User: The surface of the flagellar chaperone FliT from Methylotenera poses a mixed problem. Greasy side chains sit close to acidic and basic ones, so a binder has to bury oil without stranding charge. Here are the sequences.
Target, FliT: MLKKTFEDEMLERIIEASLIYMCACPAQVAKELLDMRQLYEYQQNCLNDSPLNAKVHELIAETVAINHARMEATLDEILTLENWDRETLTMPEGLRKLRDKIIEES
Starting binder, 69 residues, the first parent: MSVQEQMAEIERKYAQTEEAYRLAKKLKEKYQKSGEADAPAMVAQFSALIDLSGDQLPLYRRQYRALLQ

Here is the predicted structure of the unmutated complex.
């Protein structure tokens, strides 16, 4: 079973906020996490529907689960480093103002 | 949330994402021409934003169509 610290909805909100604030890094990691979850589910469905190549599917699922946990920890650290508001999933005003200035100079 | 409210929310997200796409393209072109020391990093960031927004737009279109059924 895949452990999720960030629910899918939370990852979607991080992507949306990152596009608004023009900050790619949190969105890139959130997208990778969603893709990892899809890969994990695919491997579990393969195991449930047919036991053929079970060792291959188990290996991939286990590897994804390990990498997913590490990537979630990375996202958590990024949100801390960029000073996101964890309750609202928004960037702090100061960074938003800097991004707005860059956009206006375009 | 009503179906009409859900549709309005998707329309809002779509419009915001289109604007992000347009701005990221404009800024990428600006930094491609600039010659500044941070230009490669800025080009990479706006390229990533173009890709992310490009992935989101078809997703919102599909969600919107699902609500019309």
């Amino acid at each position: 079973m895949l452990k999720k610290t960030f629910e899918d909805e939370m990852l979607e909100r991080i992507i949306e906020a990152s596009l608004i604030y023009m900050c790619a890094c949190p969105a890139q990691v959130a997208k990778e996490l969603l893709d990892m979850r899809q890969l994990y589910e695919y491997q579990q469905n393969c195991l449930n529907d047919s036991p053929l190549n079970a060792k291959v599917h188990e290996l991939i699922a286990e590897t994804v689960a390990i990498n997913h946990a590490r990537m979630e920890a990375t996202l958590d650290e990024i949100l801390t480093l960029e000073n996101w508001d964890r309750e609202t999933l928004t960037m702090p005003e100061g960074l938003r103002k800097l991004r707005d200035k860059i956009i206006e100079e375009s | 949330m009503s179906v009409q409210e859900q549709m309005a929310e998707i329309e809002r997200k779509y419009a915001q994402t289109e604007e992000a796409y347009r701005l990221a393209k404009k800024l990428k072109e600006k930094y491609q021409k600039s010659g500044e020391a941070d230009a490669p990093a800025m080009v990479a960031q706006f390229s990533a934003l173009i890709d992310l927004s490009g992935d989101q737009l078809p997703l919102y279109r599909r969600q919107y169509r699902a609500l019309l059924q």
How does the parent meet this site, and how are changes judged?

Model: Two binder helices do the work. On helix 1, K13 pairs with the target's E16, while L23 and L27 lie near its C-terminal end. On helix 2, F46, L49 and L52 cover M22, A24 and A27 of the target, and D55 pairs with its K31. Everything here is computational: a structure prediction model's score for the interface, not a laboratory assay, decides each verdict. Whether any version really binds is unknown.

User: Step 1 is L23F + Q45E + L52M. In the parent, L23 rests on the target's I103, Q45 grazes M22 and A24, and L52 covers A24, A27, Q28 and K31. Any binding penalty from this trio?

Model: Yes, a large predicted penalty, so the parent stays. The model finds no docked arrangement it trusts, so no new contacts can be read. One possible reason is that E45 brings a negative charge to a greasy patch, but the three mutations can't be separated.

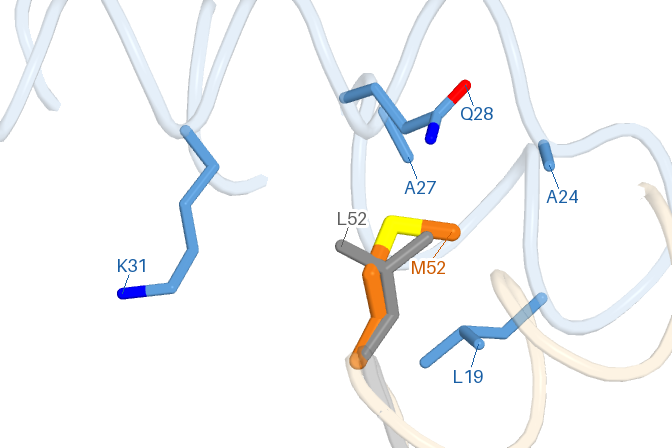
L52M, with the old side chain in gray, the new one in orange and target residues A24, A27, Q28 and K31 in blue, the variant laid onto the earlier design's pose. Throughout, dashed lines are the polar contacts of just the one model drawn; the discussion ignores those that don't recur across predictions.

User: Step 2 is T17A + L49K. T17 only grazes the target's L19, while L49 sits against M22 and A24. Would you say this variant is a gain or a loss for binding?

Model: Seemingly a loss: the prediction is plainly worse, and the parent stays. The docking is again too uncertain to show new contacts. Lysine probably suits position 49 poorly, since it puts a charge where leucine met greasy M22 and A24.

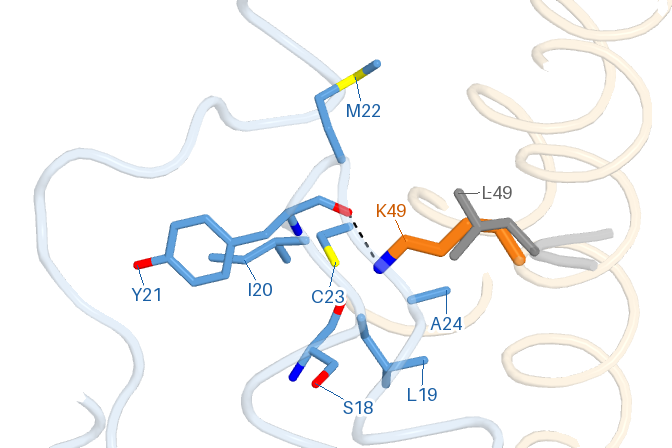
L49K beside target residues L19, M22 and A24.

User: Step 3 is A20V + K30L + Y60T. A20 rests on the target's L19, K30 hydrogen-bonds to the backbone of E105, and Y60 lightly touches E16. Would that be a gain or a loss for binding to the target?

Model: A loss, and a large one by prediction. The parent stays, and the model offers no dependable pose. Leucine can't make the hydrogen bond that K30 makes, which may contribute, though the blame can't be assigned within the trio.

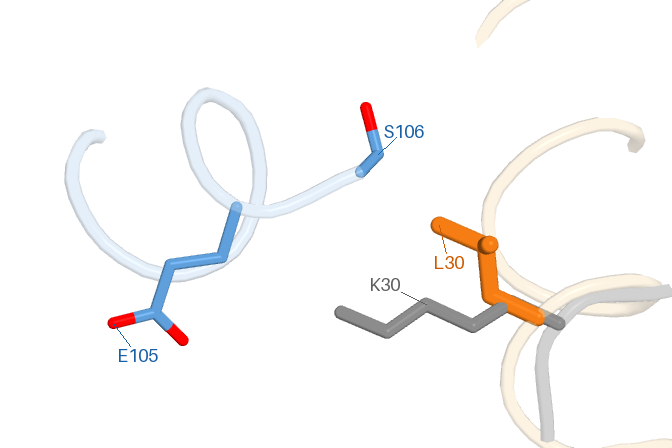
K30L beside target residues E105 and S106, the variant laid onto the earlier design's pose.

User: Step 4 is K13R + L49W. K13 forms a salt bridge with the target's E16, and L49 still covers M22 and A24. Does this pair leave the target bound more firmly than the parent does?

Model: No, much less firmly, as modelled, and the parent is kept. The interface can't be placed with confidence. Arginine keeps the positive charge at 13, so the bulk of tryptophan at 49 is the likelier problem, but that is only an inference.

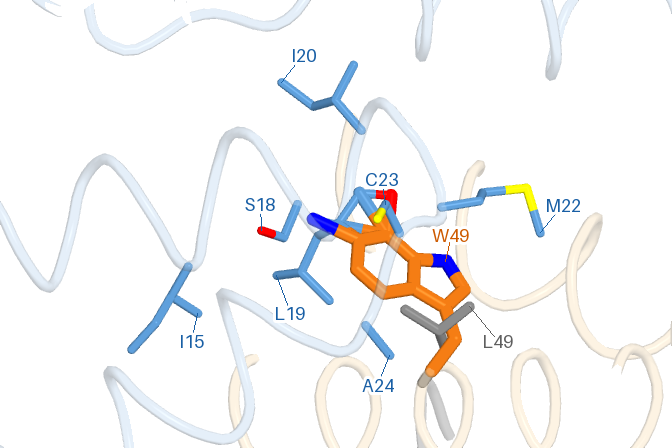
L49W beside target residues L19, M22 and A24.

User: Step 5 is L23I + K30L + Y60L. The old residues touch I103, the backbone of E105, and E16 on the target, the last only lightly. Does the variant bind less or more avidly than the parent?

Model: Far less avidly, the prediction says, so the parent stands. No reliable contacts emerge. K30L again removes a side chain that can hydrogen-bond, a plausible part of the cost. L23I is a mild change in itself, and its share is unknown.

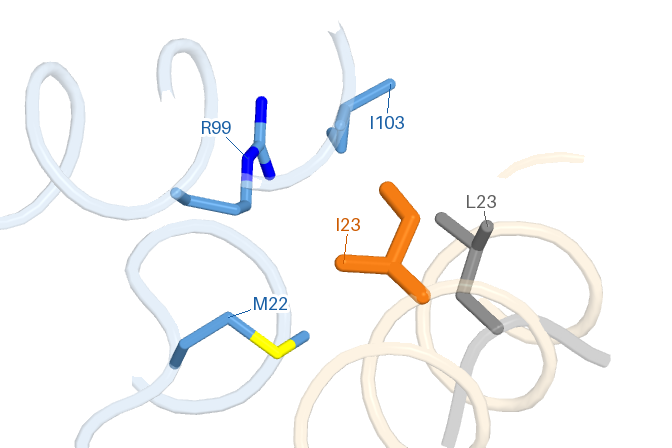
L23I beside target residues M22, R99 and I103.

User: Step 6 is L23F + L49R. These leucines rest on I103 and on M22 and A24 of the target. Any binding penalty?

Model: Yes, a severe one in the model, and the parent doesn't change. The pose is lost here too. Arginine, like lysine before it, would bring a positive charge to the greasy surface under position 49, which probably hurts. L23F may add to the damage.

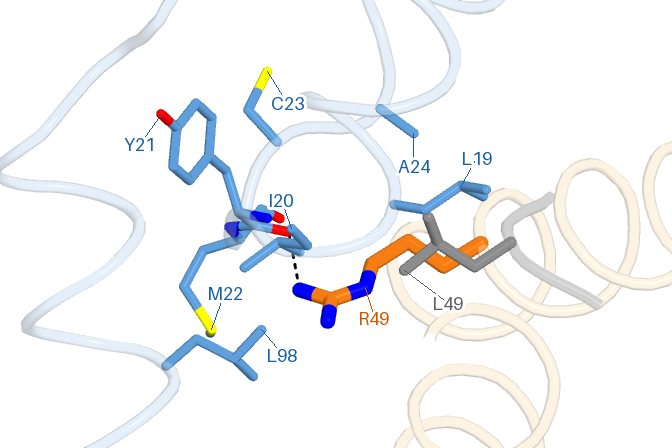
L49R beside target residues L19, M22 and A24.

User: Step 7 is Q16F + Y60H. Q16 has slight contact with the target's I20, and Y60 has slight contact with E16. Is this a gain or a loss, in your view?

Model: Seemingly a loss, and a large one by prediction, so the parent remains. With no trustworthy pose, the contacts don't explain it. Phenylalanine might have been expected to like I20, so greasiness alone evidently doesn't rescue this pair.

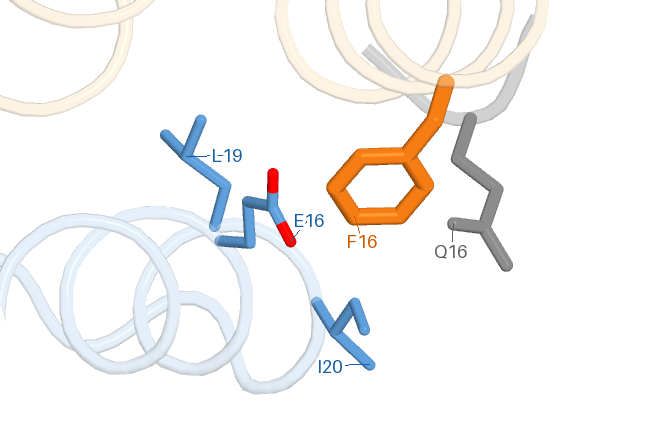
Q16F beside target residues E16, L19 and I20.

User: Step 8 is A20V + S53A. A20 rests on the target's L19, and S53 just brushes the same residue. Would this be a gain or a loss?

Model: A gain, by prediction, and both mutations carry forward into a new parent. V20 now reaches M22 as well as L19, while A53 still only brushes L19. Elsewhere, L27 meets I102 and K30 forms a salt bridge with E105. The larger greasy side chain at 20 is a likely contributor, though the two changes came together.

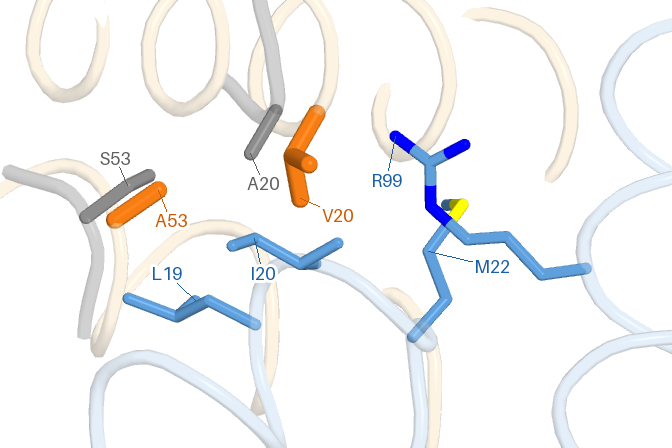
A20V and S53A beside target residues L19, I20 and M22.

User: Step 9 is M1Q + Q45N + Y64R. M1 and Y64 have no steady contact with the target, and Q45 now hydrogen-bonds to the backbone of M22. Does this bind more firmly than the new parent?

Model: No, about as firmly, by prediction, so the parent is retained. N45 hydrogen-bonds to the backbone of both M22 and A24, L49 adds contact with L19, and Q56 hydrogen-bonds to E12. Those extras look favorable, and the contacts don't show why they bring no net gain.

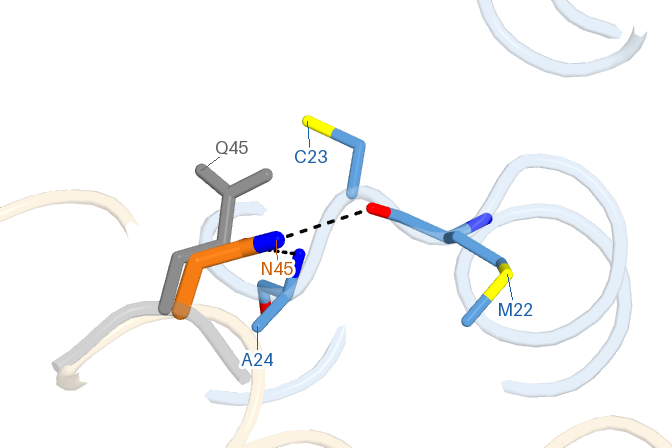
Q45N beside target residues M22, C23 and A24.

User: Step 10 is A24H + D51P + L57F. A24 of the binder skims the target's M22, and D51 and L57 touch nothing steadily. Less or more avid than the parent?

Model: More avid, as predicted, and all three carry forward. H24 hydrogen-bonds to the backbone of L19 and rests on L19 and M22. L27 gains M22, and both L49 and A53 gain L19, while V20 loses M22, K30 loses its salt bridge and L52 loses A24. Histidine can offer both polar and aromatic contact, which may help here. P51 and F57 still touch nothing, but their share is untested.

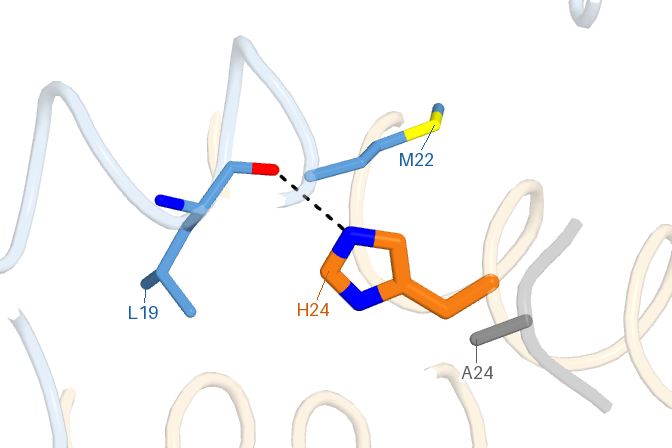
A24H beside target residues L19 and M22.

User: Step 11 is Q45F + Q56I. Q45 hydrogen-bonds to the backbone of the target's M22, and Q56 hydrogen-bonds to E12. Any penalty?

Model: Yes, a large predicted one, and the parent holds. The model can't settle the complex. Both replacements swap a hydrogen-bonding side chain for a purely greasy one, which probably costs more than the added oil returns.

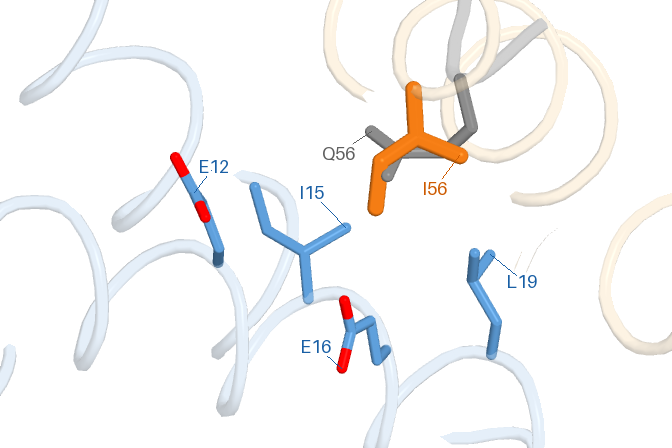
Q56I beside target residues E12, I15, E16 and L19.

User: Step 12 is H24M + K30L + Y60E. H24 holds the backbone of L19 and covers L19 and M22. K30 bonds to the backbone of E105 and rests on S106, and Y60 hydrogen-bonds to E16. Gain or loss?

Model: Seemingly a heavy loss, in the model's estimate, so nothing is carried forward. No pose is dependable enough to read. E60 would set a negative charge near the target's own negative E16, a likely source of trouble, but the other two mutations may matter as much.

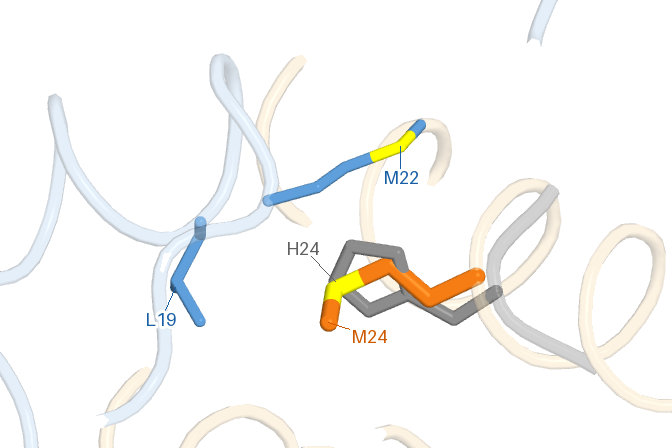
H24M beside target residues L19 and M22, the variant laid onto the earlier design's pose.

User: Step 13 is A53M + L59H. A53 sits on the target's L19, and L59 sits on E12. A gain or a loss for binding?

Model: A loss, large by prediction, and the parent stays. This time the contacts are visible. M53 keeps L19 and L52 gains it, but V20 and H24 both let go of it. H59 only skims E12, and Q56 loses its hydrogen bond there. The longer methionine may crowd its neighbors away from L19.

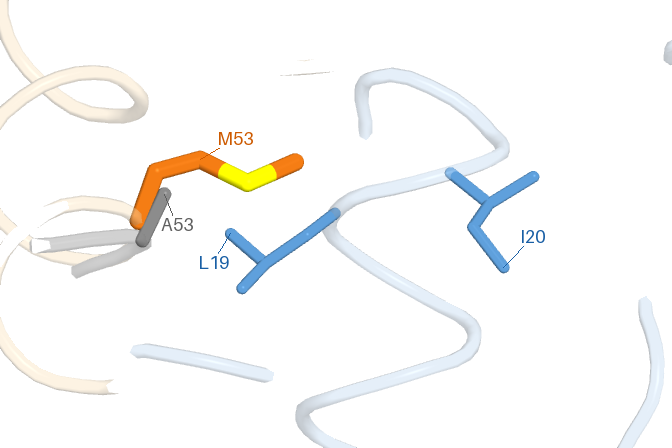
A53M beside target residues L19 and I20.

User: Step 14 is E36S + Q45N. E36 has no steady contact, and Q45 hydrogen-bonds to the backbone of the target's M22. Is the target held more firmly than by the parent?

Model: Yes, more firmly, the model predicts, and both mutations join the parent. N45 bonds to the backbone of M22 and A24, and A48 now rests on Q28, though V20 gives up L19. The second backbone bond is a reasonable explanation. Still, Q45N made the same bonds in step 9 without a net gain, so its benefit may depend on its surroundings or on E36S.

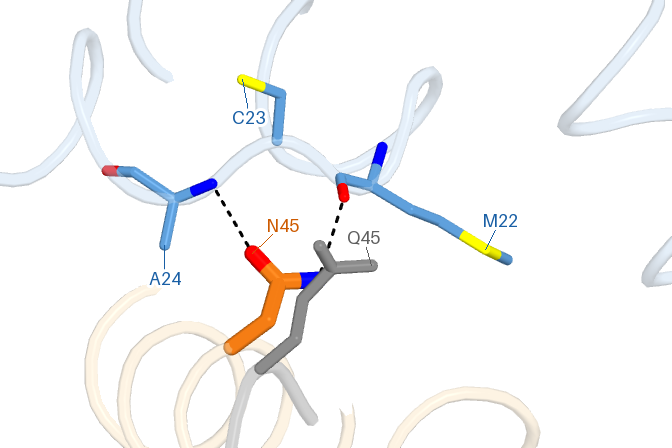
Q45N beside target residues M22, C23 and A24, in the later parent.

User: Step 15 is V20A + M42E + G54L. V20 rests on the target's I20, M42 slightly touches I102, and G54 touches nothing steadily. Less or more avid?

Model: Equally avid, near enough, in the prediction, so the parent is unchanged. A20 merely brushes L19, and neither E42 nor L54 has a steady contact. Valine's extra contact at 20 may be worth little here, unless another of the mutations offsets its loss.

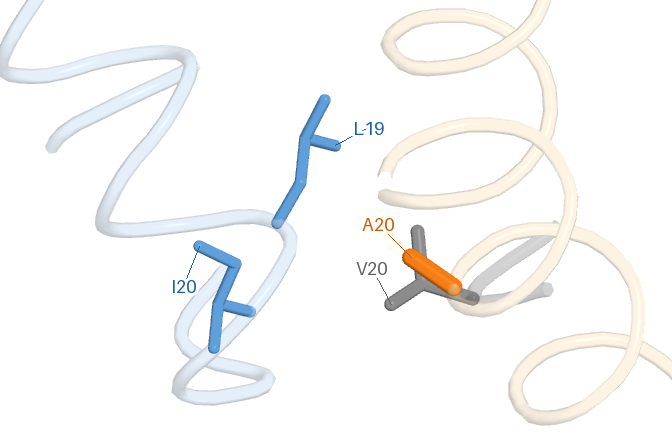
V20A beside target residues L19 and I20.

User: Step 16 is L27I + L49K + L59S. L27 covers M22, I102 and S106 of the target, L49 covers L19, M22 and A24, and L59 rests on E12. Any penalty from these?

Model: Yes, a large one as computed, and the parent stays. The docked pose dissolves into uncertainty. L49K again sets a charge against greasy residues, the likeliest culprit, though L27I and L59S can't be cleared.

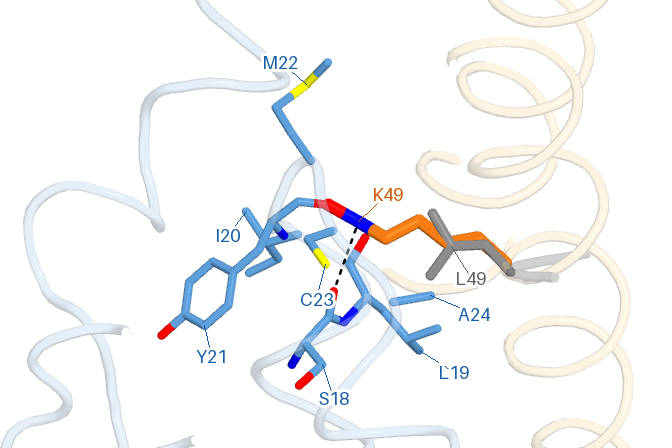
L49K beside target residues L19, M22 and A24, in the later parent.

User: Step 17 is L23Q + H24W + L27T. L23 covers the target's M22 and I103, H24 bonds to the backbone of L19 and covers L19 and M22, and L27 covers M22, I102 and S106. Gain or loss, would you say?

Model: Seemingly a loss, and a large one by prediction, so the parent remains. Q23 only skims I103 and S106, and T27 is left with a hydrogen bond to S106. W24 keeps its backbone bond but loses L19's side. N45 drops A24, and A48 and L52 drop Q28. Two greasy anchors have become polar, which probably weakens the contact with M22 and its neighbors.

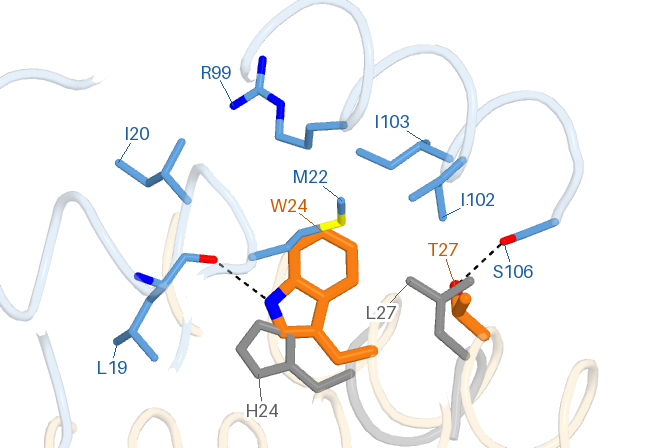
H24W and L27T beside target residues L19, M22, I102 and S106.

User: Step 18 is L23A + D55W. L23 covers the target's M22 and I103, and D55 forms a salt bridge with K31. A gain or a loss?

Model: A loss, again large in the prediction, and the parent is kept. A23 only brushes M22, and W55 lies against K31 and L34 without the salt bridge. Q56 also loses E12. Shrinking a greasy contact and removing a charge that balances K31 are both likely costs.

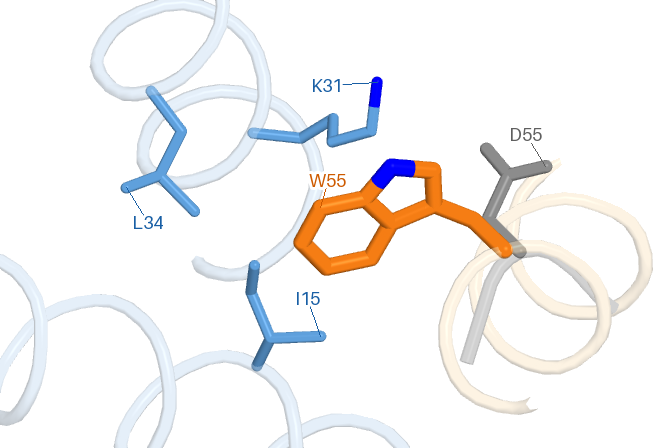
D55W beside target residues I15, K31 and L34.

User: Step 19 is V20A + M42E. V20 rests on the target's I20, and M42 slightly touches I102. Does this pair hold the target more firmly than the parent?

Model: No, just about as firmly, by prediction, so neither mutation is adopted. E42 forms a salt bridge with K101, but A20 only grazes L19, L27 loses I102, A48 loses Q28 and L59 loses E12. The new charge pair may simply offset the lost contacts.

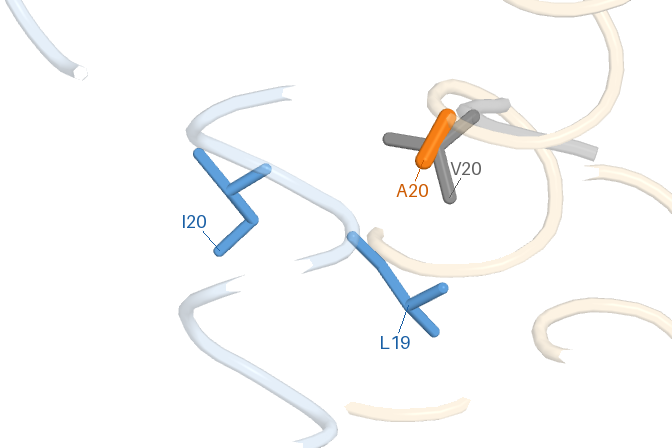
V20A beside target residues L19 and I20, without the change at G54.

User: Which design comes out best, and what does this target want from a binder?

Model: The best is the parent from step 14, predicted to be far better than the start. It carries A20V, A24H, E36S, Q45N, D51P, S53A and L57F.
Final binder: MSVQEQMAEIERKYAQTEEVYRLHKKLKEKYQKSGSADAPAMVANFSALIPLAGDQFPLYRRQYRALLQ

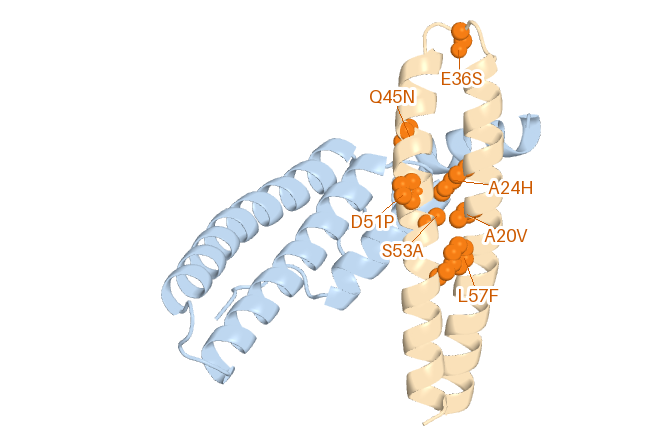
The whole final complex, with the target in pale blue, the binder in pale orange and the side chains that differ from the start as orange spheres.

The predictions favor a greasy core with polar contacts around it. Leucines at 23, 27 and 49 cover the target's M22 and neighbors such as L19, I102 and I103. Every replacement tried there sits in a losing set, including lysine, arginine and tryptophan at 49, so leucine is the safe choice. L52 belongs with them, though only methionine was tried.

Around that core, the predictions favor side chains that answer the target's polar groups: K13 for E16, D55 for K31, Q56 for E12, Y60 for E16, and N45 and H24 for exposed backbone. K30 is worth keeping too, since leucine there appears only in losing sets. Position 53 seems to want something small. Position 20 is more forgiving: valine arrived with a gain, yet returning to alanine, alongside other changes, cost nothing clear.

What to avoid is charge against the greasy patch, bulk where space looks tight, and oil in place of a working hydrogen bond. Most of these mutations were tested together, so these are leanings, not proven rules for single residues.